# Substitutions in a minibinder against a clostridial eL8/eL30/eS12/Gadd45 domain protein

The target was a protein from Clostridia containing a ribosomal protein eL8/eL30/eS12/Gadd45 domain. Its site comprised helical residues around R30, S31 and N53 to Y58, neighboring loop residues, and the tail from P108 to E114, all within the sequence given below.

Target: MNKKAYSMISLANKAGKLVSGEDAVRNSIRSGKVKLAIVAEDASDNTKKRFINSAAFYNTAIMTWGLKEELGSCIGKNERSVLGITDDNFSKSLEEKLELEGINKEKPGGDLLE

Starting binder: PSLKQLLIKFLEVLDIGYNILVDDVLDVISSGLDGKEALKEIKRIFRSFVNFVKRQPKYYVRKAKEEIKKQQ

Folding the sequences together gives this model.
């Protein structure tokens, strides 16, 4: 478990730079507000597919990382299958941290979920 | 991976994008937004679709060139 990445998410939430929940994140991806989306590793396959494909459509970075329970608790909420970071600096910092741990952004285009 | 397989995959990705366009437009229509706000959101979704479509040929042409180079 990566406590630092969850702490970075918690800080982004306290700074007002995070949206959470499937509807809010989907709407924020559509409007261009999300700079990095995080979909939980233990989200359903359908949820992962929907958000990975939506992010590709709207040209939004997305990574599959974290657990629903931990993602929710680090922002003081119940389980969360998906989060959206809305600030460039928080997004780049979290992205870099996760990439150092071997987590890659989901690829746009042809390798996307069918 | 053949060039035919790359073309088929490209068309499948376009089909996925088309379904997202349809679903998101229908979502806006059913959302209770007034007509002016709904049109604004629908225009945004169409713009995103055009940009998505434009990005796909670049990606797949690059992948095809890489595949041809590997075979040479």
């Amino acid at each position: 478990m990566n406590k630092k990445a969850y702490s970075m998410i918690s800080l982004a939430n306290k700074a007002g730079k995070l949206v959470s929940g499937e509807d809010a994140v989907r709407n924020s991806i559509r409007s261009g507000k999300v700079k990095l989306a995080i979909v939980a590793e233990d989200a359903s396959d359908n949820t992962k597919k929907r958000f990975i494909n939506s992010a590709a459509f709207y040209n939004t970075a997305i990574m599959t990382w974290g657990l629903k329970e931990e993602l929710g608790s680090c922002i003081g909420k119940n389980e969360r299958s998906v989060l959206g970071i809305t600030d460039d600096n928080f997004s780049k910092s979290l992205e870099e941290k996760l990439e150092l741990e071997g987590i890659n952004k989901e690829k746009p285009g042809g390798d996307l979920l069918e | 991976p053949s060039l035919k397989q790359l073309l088929i995959k490209f068309l499948e990705v376009l089909d996925i994008g088309y379904n997202i366009l349809v679903d998101d437009v229908l979502d806006v229509i059913s959302s209770g937004l007034d007509g002016k706000e709904a049109l604004k959101e629908i225009k945004r979704i169409f713009r995103s679709f055009v940009n998505f479509v434009k990005r796909q040929p670049k990606y797949y042409v690059r992948k095809a060139k890489e595949e041809i180079k590997k075979q040479q």

The 72-residue binder met the site with two helices. Its I20, L21, I45, S48, F49 and F52 contacted target F57, while its D24 and D27 faced target R30. All structures and binding effects were computed, not measured. Each variant was built on and compared with the incumbent, the best design up to that point.

## D23->N

The predicted binding call for D23->N was essentially no change. Neither side chain at this helix 1 position made steady target contact, which probably made the charge dispensable. Elsewhere, binder Q56 gained a hydrogen bond to the backbone of target G109, while binder Y59 and Y60 lost contact with that glycine.

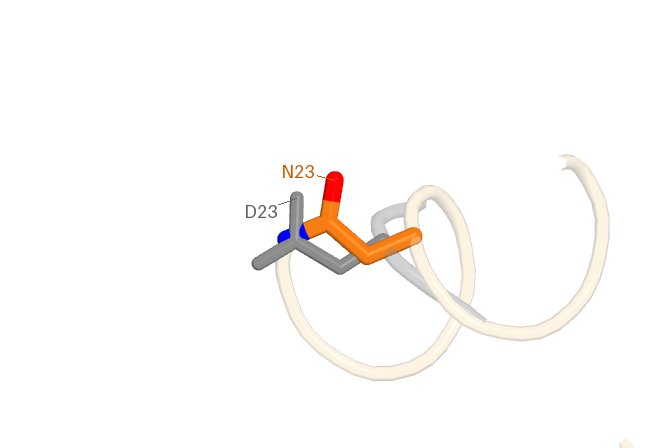
D23->N, with the old side chain gray and the new one orange; target residues, blue in the close-ups, are too distant to appear here. Each close-up shows one of several predicted models, with close polar atoms joined by dashes; the description keeps to bonds found in a majority of the models.

## I16->F and F52->W

Modeled together, I16->F and F52->W appeared to impair binding severely. Binder F16 still contacted target N53, and binder W52 still contacted target A56 and F57, but binder L21 and I45 lost their packing on F57. The added bulk may have pried the interface apart, although neither substitution was tested alone.

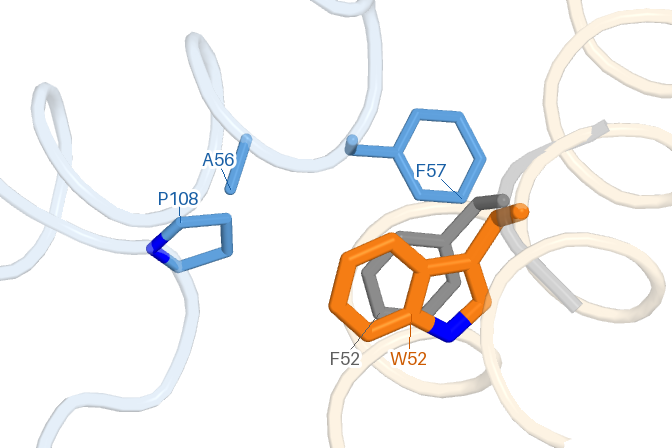
F52->W beside target A56, F57 and P108.

## E12->K and G17->F

E12->K with G17->F amounted to a large predicted loss. Binder K12 contacted target L112, replacing an acid that had sat near the like-charged target E114. Binder G17 had only grazed target F57, whereas F17 pressed on both F57 and target N53, possibly crowding them.

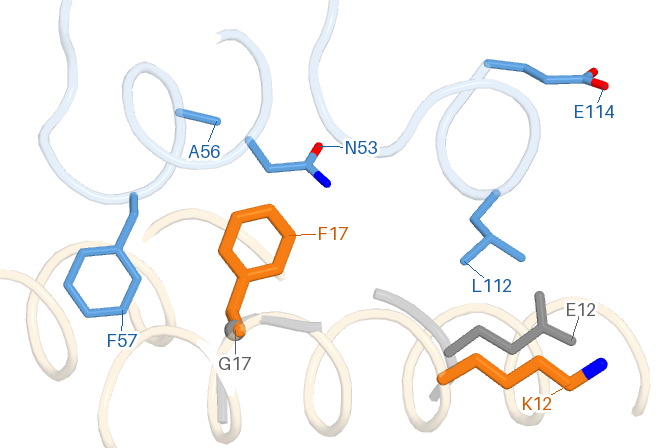
G17->F and E12->K with target N53, A56, F57, L112 and E114.

## V13->A

For V13->A, the computed call was a gain, and this variant became the incumbent. Binder V13 had brushed target G109; A13 lay just within reach of target G110 and L112. The smaller side chain may have let the tail settle better. Binder Q56 also gained a hydrogen bond to the G109 backbone and binder Y60 lost its contact, but both shifts had accompanied D23->N without benefit.

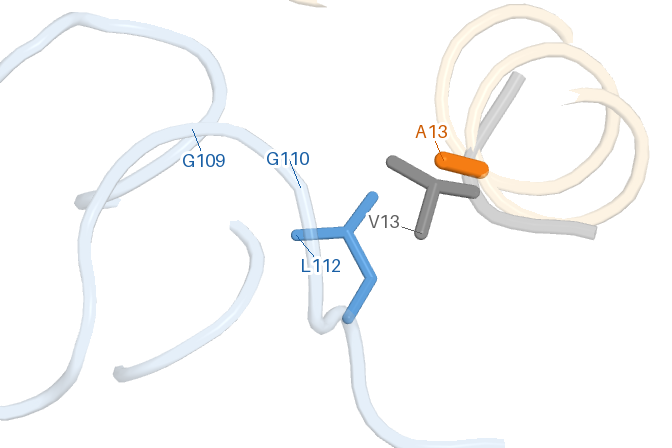
V13->A near target G109, G110 and L112.

## G17->F

G17->F alone appeared to weaken modeled binding sharply. The new ring contacted target N53, A56 and F57, while binder I16 lost target L112 and binder Y59 lost target G110 and D111. Glycine probably left room that the target needed, and filling it could also account for the loss seen alongside E12->K.

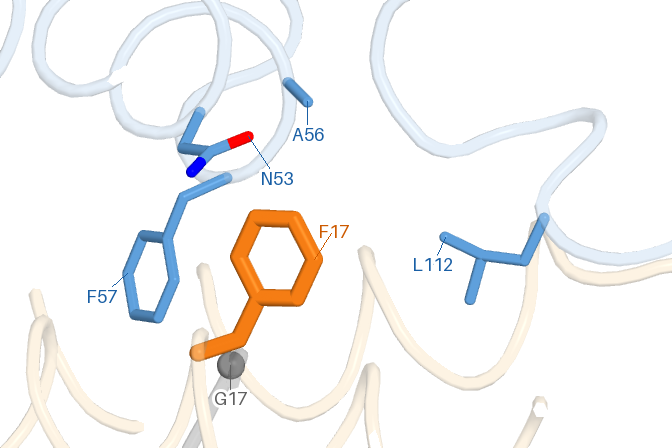
G17->F with target N53, A56, F57 and L112.

## D23->N with A13 in place

On the new incumbent, D23->N was predicted to be roughly neutral. Binder position 23 again had no steady target partner, consistent with its lying outside the interface.

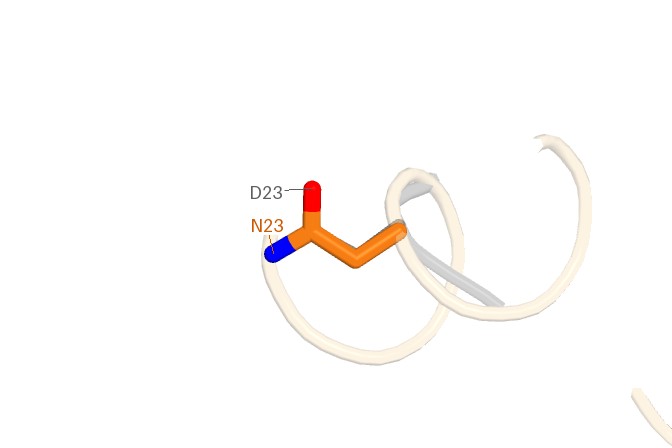
D23->N, with no target residue near enough to be drawn.

## E12->K and K63->T

The predicted result of E12->K with K63->T was little change. Binder K12 turned the like-charge pairing with target E114 into a salt bridge. In helix 2, however, T63 gave up the lysine's salt bridge to target D111, and binder Y59 lost its hydrogen bond to the same residue. These effects may have canceled, or both may have been minor.

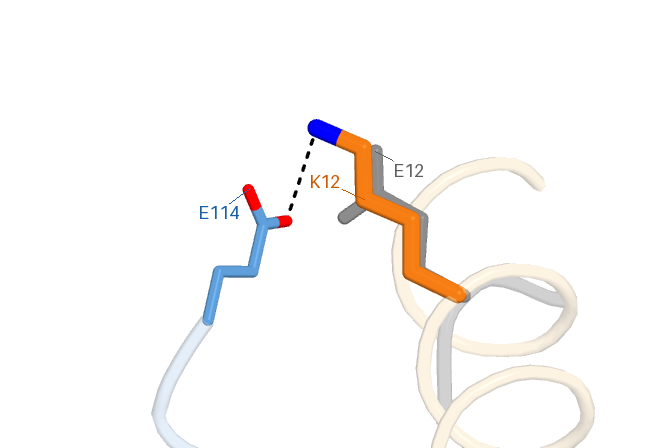
E12->K beside target E114.

## A13->T and Y59->F

In the model, A13->T with Y59->F left binding largely unaffected. Binder T13 packed against target L112. Binder F59 retained contact with target G110 and D111 but lacked the hydroxyl for a hydrogen bond to D111. That bond seemed expendable, unless the threonine compensated for it.

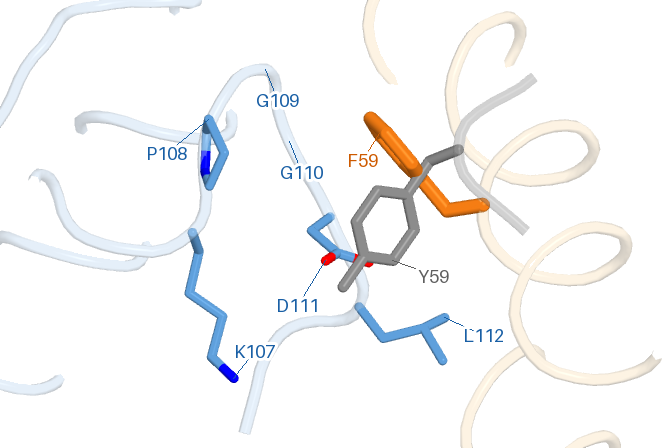
Y59->F along target K107 to L112.

## E41->M and P57->A

E41->M with P57->A represented a predicted gain, and both were carried into the new incumbent. Binder E41 had only skimmed target S31, whereas M41 packed on target R30, whose long side chain offers nonpolar surface. Binder position 57 made no steady target contact either way, but replacing proline may have steadied helix 2. The gain could not be assigned to either substitution, and it came despite binder Y59 losing its hydrogen bond to target D111.

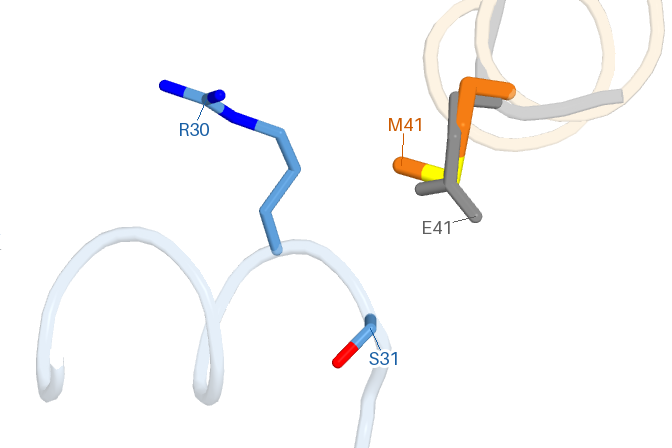
E41->M beside target R30 and S31.

## F52->Q and Q56->A

The computed call for F52->Q with Q56->A was a large loss. Binder F52 had covered target A56, F57 and L112. In a shifted pose, Q52 hydrogen-bonded to the F57 backbone and contacted target F57, Y58 and L113, while the new binder alanine also met L113. Binder I20 and L21 lost F57, suggesting that the new contacts were a poor exchange for the original hydrophobic packing.

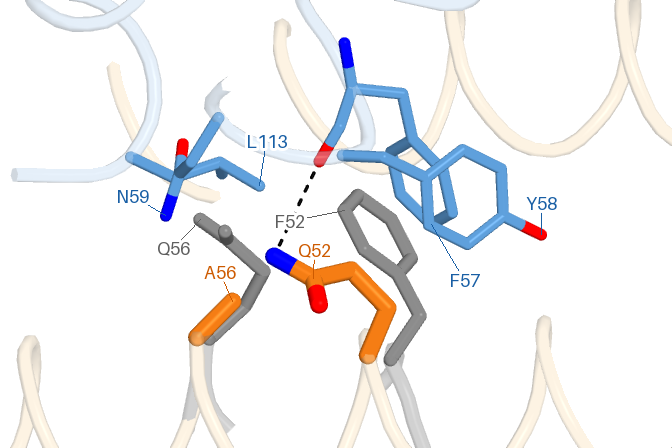
F52->Q and Q56->A with target F57, Y58, N59 and L113, the old binder overlaid on the new pose.

## F49->Y

When modeled, F49->Y appeared to leave binding about the same. Both rings packed on target F57, so this helix 2 position apparently had room for a hydroxyl.

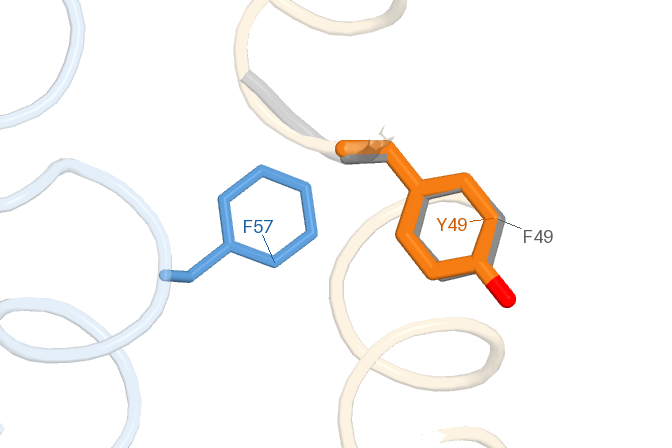
F49->Y beside target F57.

## I16->E and R44->A

I16->E with R44->A came out as a predicted loss. Binder E16 kept contact with target L112 but replaced packing on target N53 with a hydrogen bond. Binder A44 lost the arginine's packing and backbone hydrogen bond at target S31, and binder M41 and I45 lost target R30. Either the partly covered charge or the loosened contacts around R30 could have been responsible.

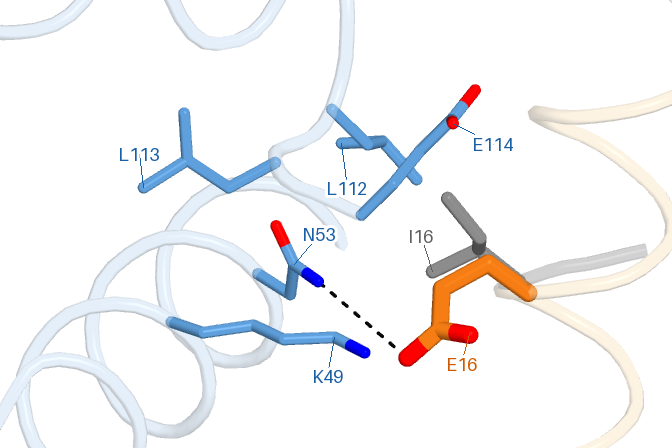
I16->E with target K49, N53, L112, L113 and E114.

## L21->E

For L21->E, the predicted call was a severe loss. Binder L21 had packed on target F57, and the glutamate variant could not be placed on the target with confidence. No new contacts could therefore be read, but a charge probably suited this hydrophobic cluster poorly.

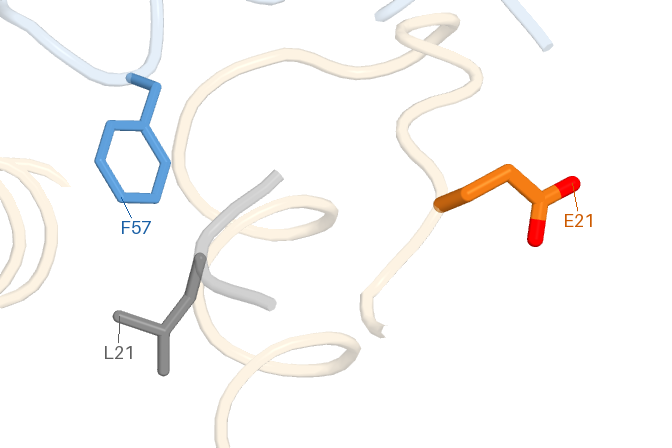
L21->E near target F57, with the variant overlaid on the incumbent's pose.

## Q56->A

Q56->A alone appeared to impair modeled binding. The binder glutamine had lightly touched target P108 to G110. The alanine instead contacted target L113, as did binder Y59 and Y60, while binder I16 lost target N53 and binder I45 lost target F57. Glutamine may have helped position the tail. The milder loss than with F52->Q included suggested that binder F52 also contributed.

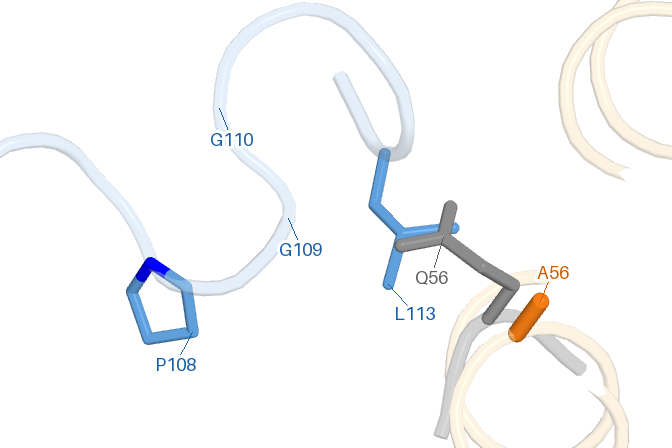
Q56->A with target P108, G109, G110 and L113.

## I16->R and G17->Y

I16->R with G17->Y was expected to reduce binding greatly. Binder R16 exchanged packing on target N53 and L112 for a salt bridge to target D111, and binder Y17 pressed on target N53 and F57. The pose shifted, and binder Y59 left target G109 and G110. Crowding at position 17 was a plausible cause, as with phenylalanine, though the arginine may have added to the loss.

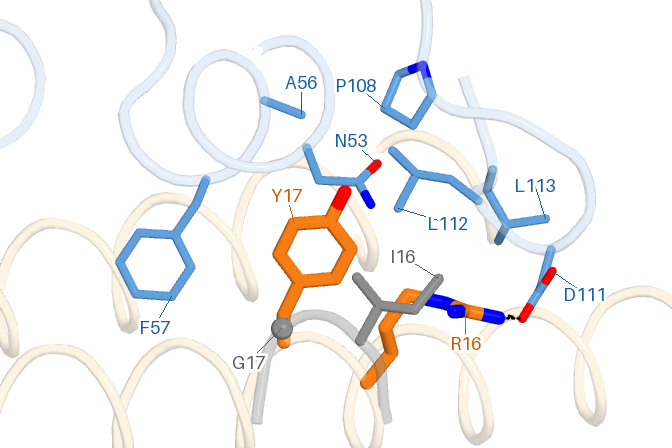
G17->Y and I16->R with target N53, A56, F57, P108 and D111 to L113.

## R44->T

The computed call for R44->T was no clear change. Binder T44 lost the hydrogen bond and packing at target S31 and made only glancing contact with target R30. The arginine thus seemed dispensable, which pointed toward I16->E in the earlier paired loss, although alanine need not behave like threonine.

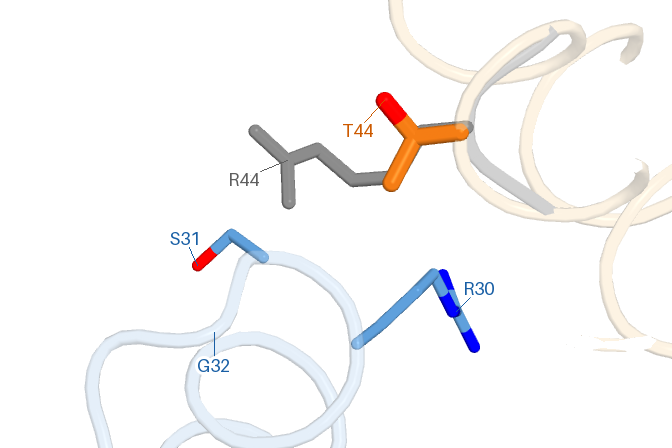
R44->T near target R30, S31 and G32.

## M41->E and K65->R

Modeled as a pair, M41->E and K65->R appeared to have little effect on binding. Restoring the binder glutamate removed packing on target R30, while binder position 65 had no steady target contact before or after. Binder D27 gained a salt bridge to target R26, which may have compensated. The result cast doubt on methionine as the sole source of the earlier gain.

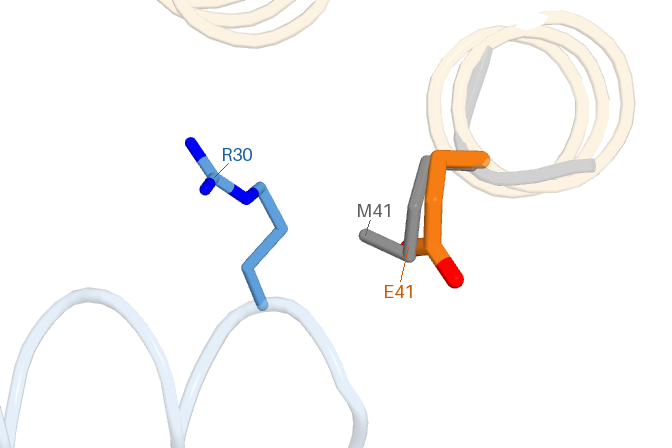
M41->E beside target R30.

## S48->R

S48->R was a loss for predicted binding. Like the serine, binder R48 contacted target F57 and Y58, but binder M41 and I45 lost packing on target R30, and binder R44 lost packing on target S31. The long side chain may have wedged this part of helix 2 away from the target.

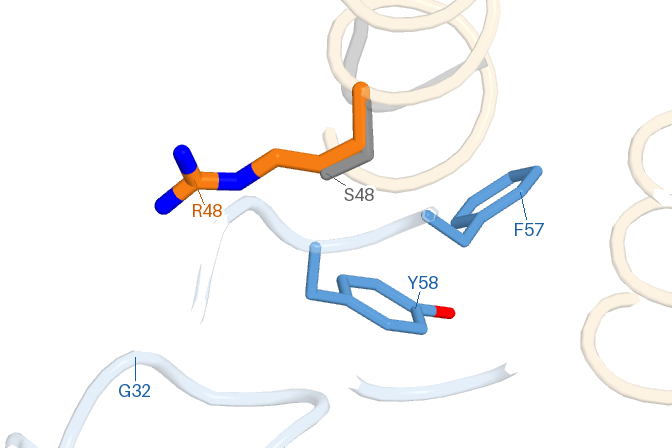
S48->R with target G32, F57 and Y58.

## Final design and target preferences

The best design carried V13->A, E41->M and P57->A. It was predicted to bind better than the starting design, with a confidently modeled interface.

Final binder: PSLKQLLIKFLEALDIGYNILVDDVLDVISSGLDGKEALKMIKRIFRSFVNFVKRQAKYYVRKAKEEIKKQQ

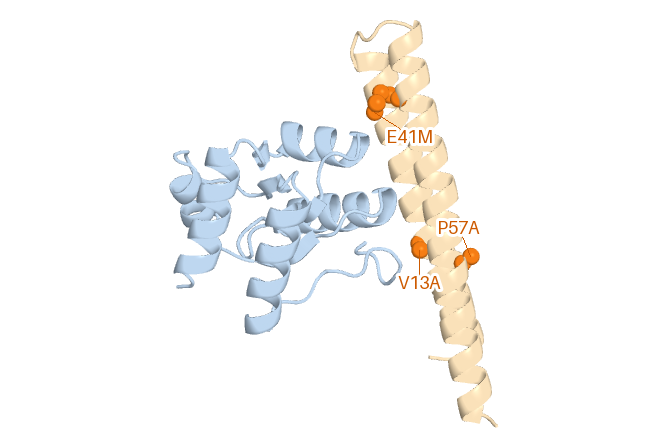
The final complex, with the target pale blue, the binder pale orange and the side chains changed from the start as orange spheres.

The predictions favored a close-fitting hydrophobic cluster around target F57, formed by binder I20, L21, I45, F49 and F52, with tyrosine tolerated at 49. They also favored leaving space, with glycine at binder position 17, serine at 48 and alanine rather than valine at 13. Glutamine was preferred to alanine at binder position 56. Isoleucine remained the best-supported choice at 16, although it was replaced only in paired substitutions.

Binder D24 and D27 formed salt bridges with target R30, D24 hydrogen-bonded to target Y58, and binder R55 bonded to the backbone of target A56 and F57. These residues were never varied, so their importance was inferred from contacts alone. Binder M41 and A57 were favored as a pair, while positions 23 and 44 tolerated asparagine and threonine, respectively.

The predictions argued against an aromatic ring at binder position 17, an acid at 21 and arginine at 48, and less directly against replacing F52. New salt bridges to the target's tail brought no net predicted benefit in the variants that formed them, and the models consistently favored designs that preserved the packing around target F57.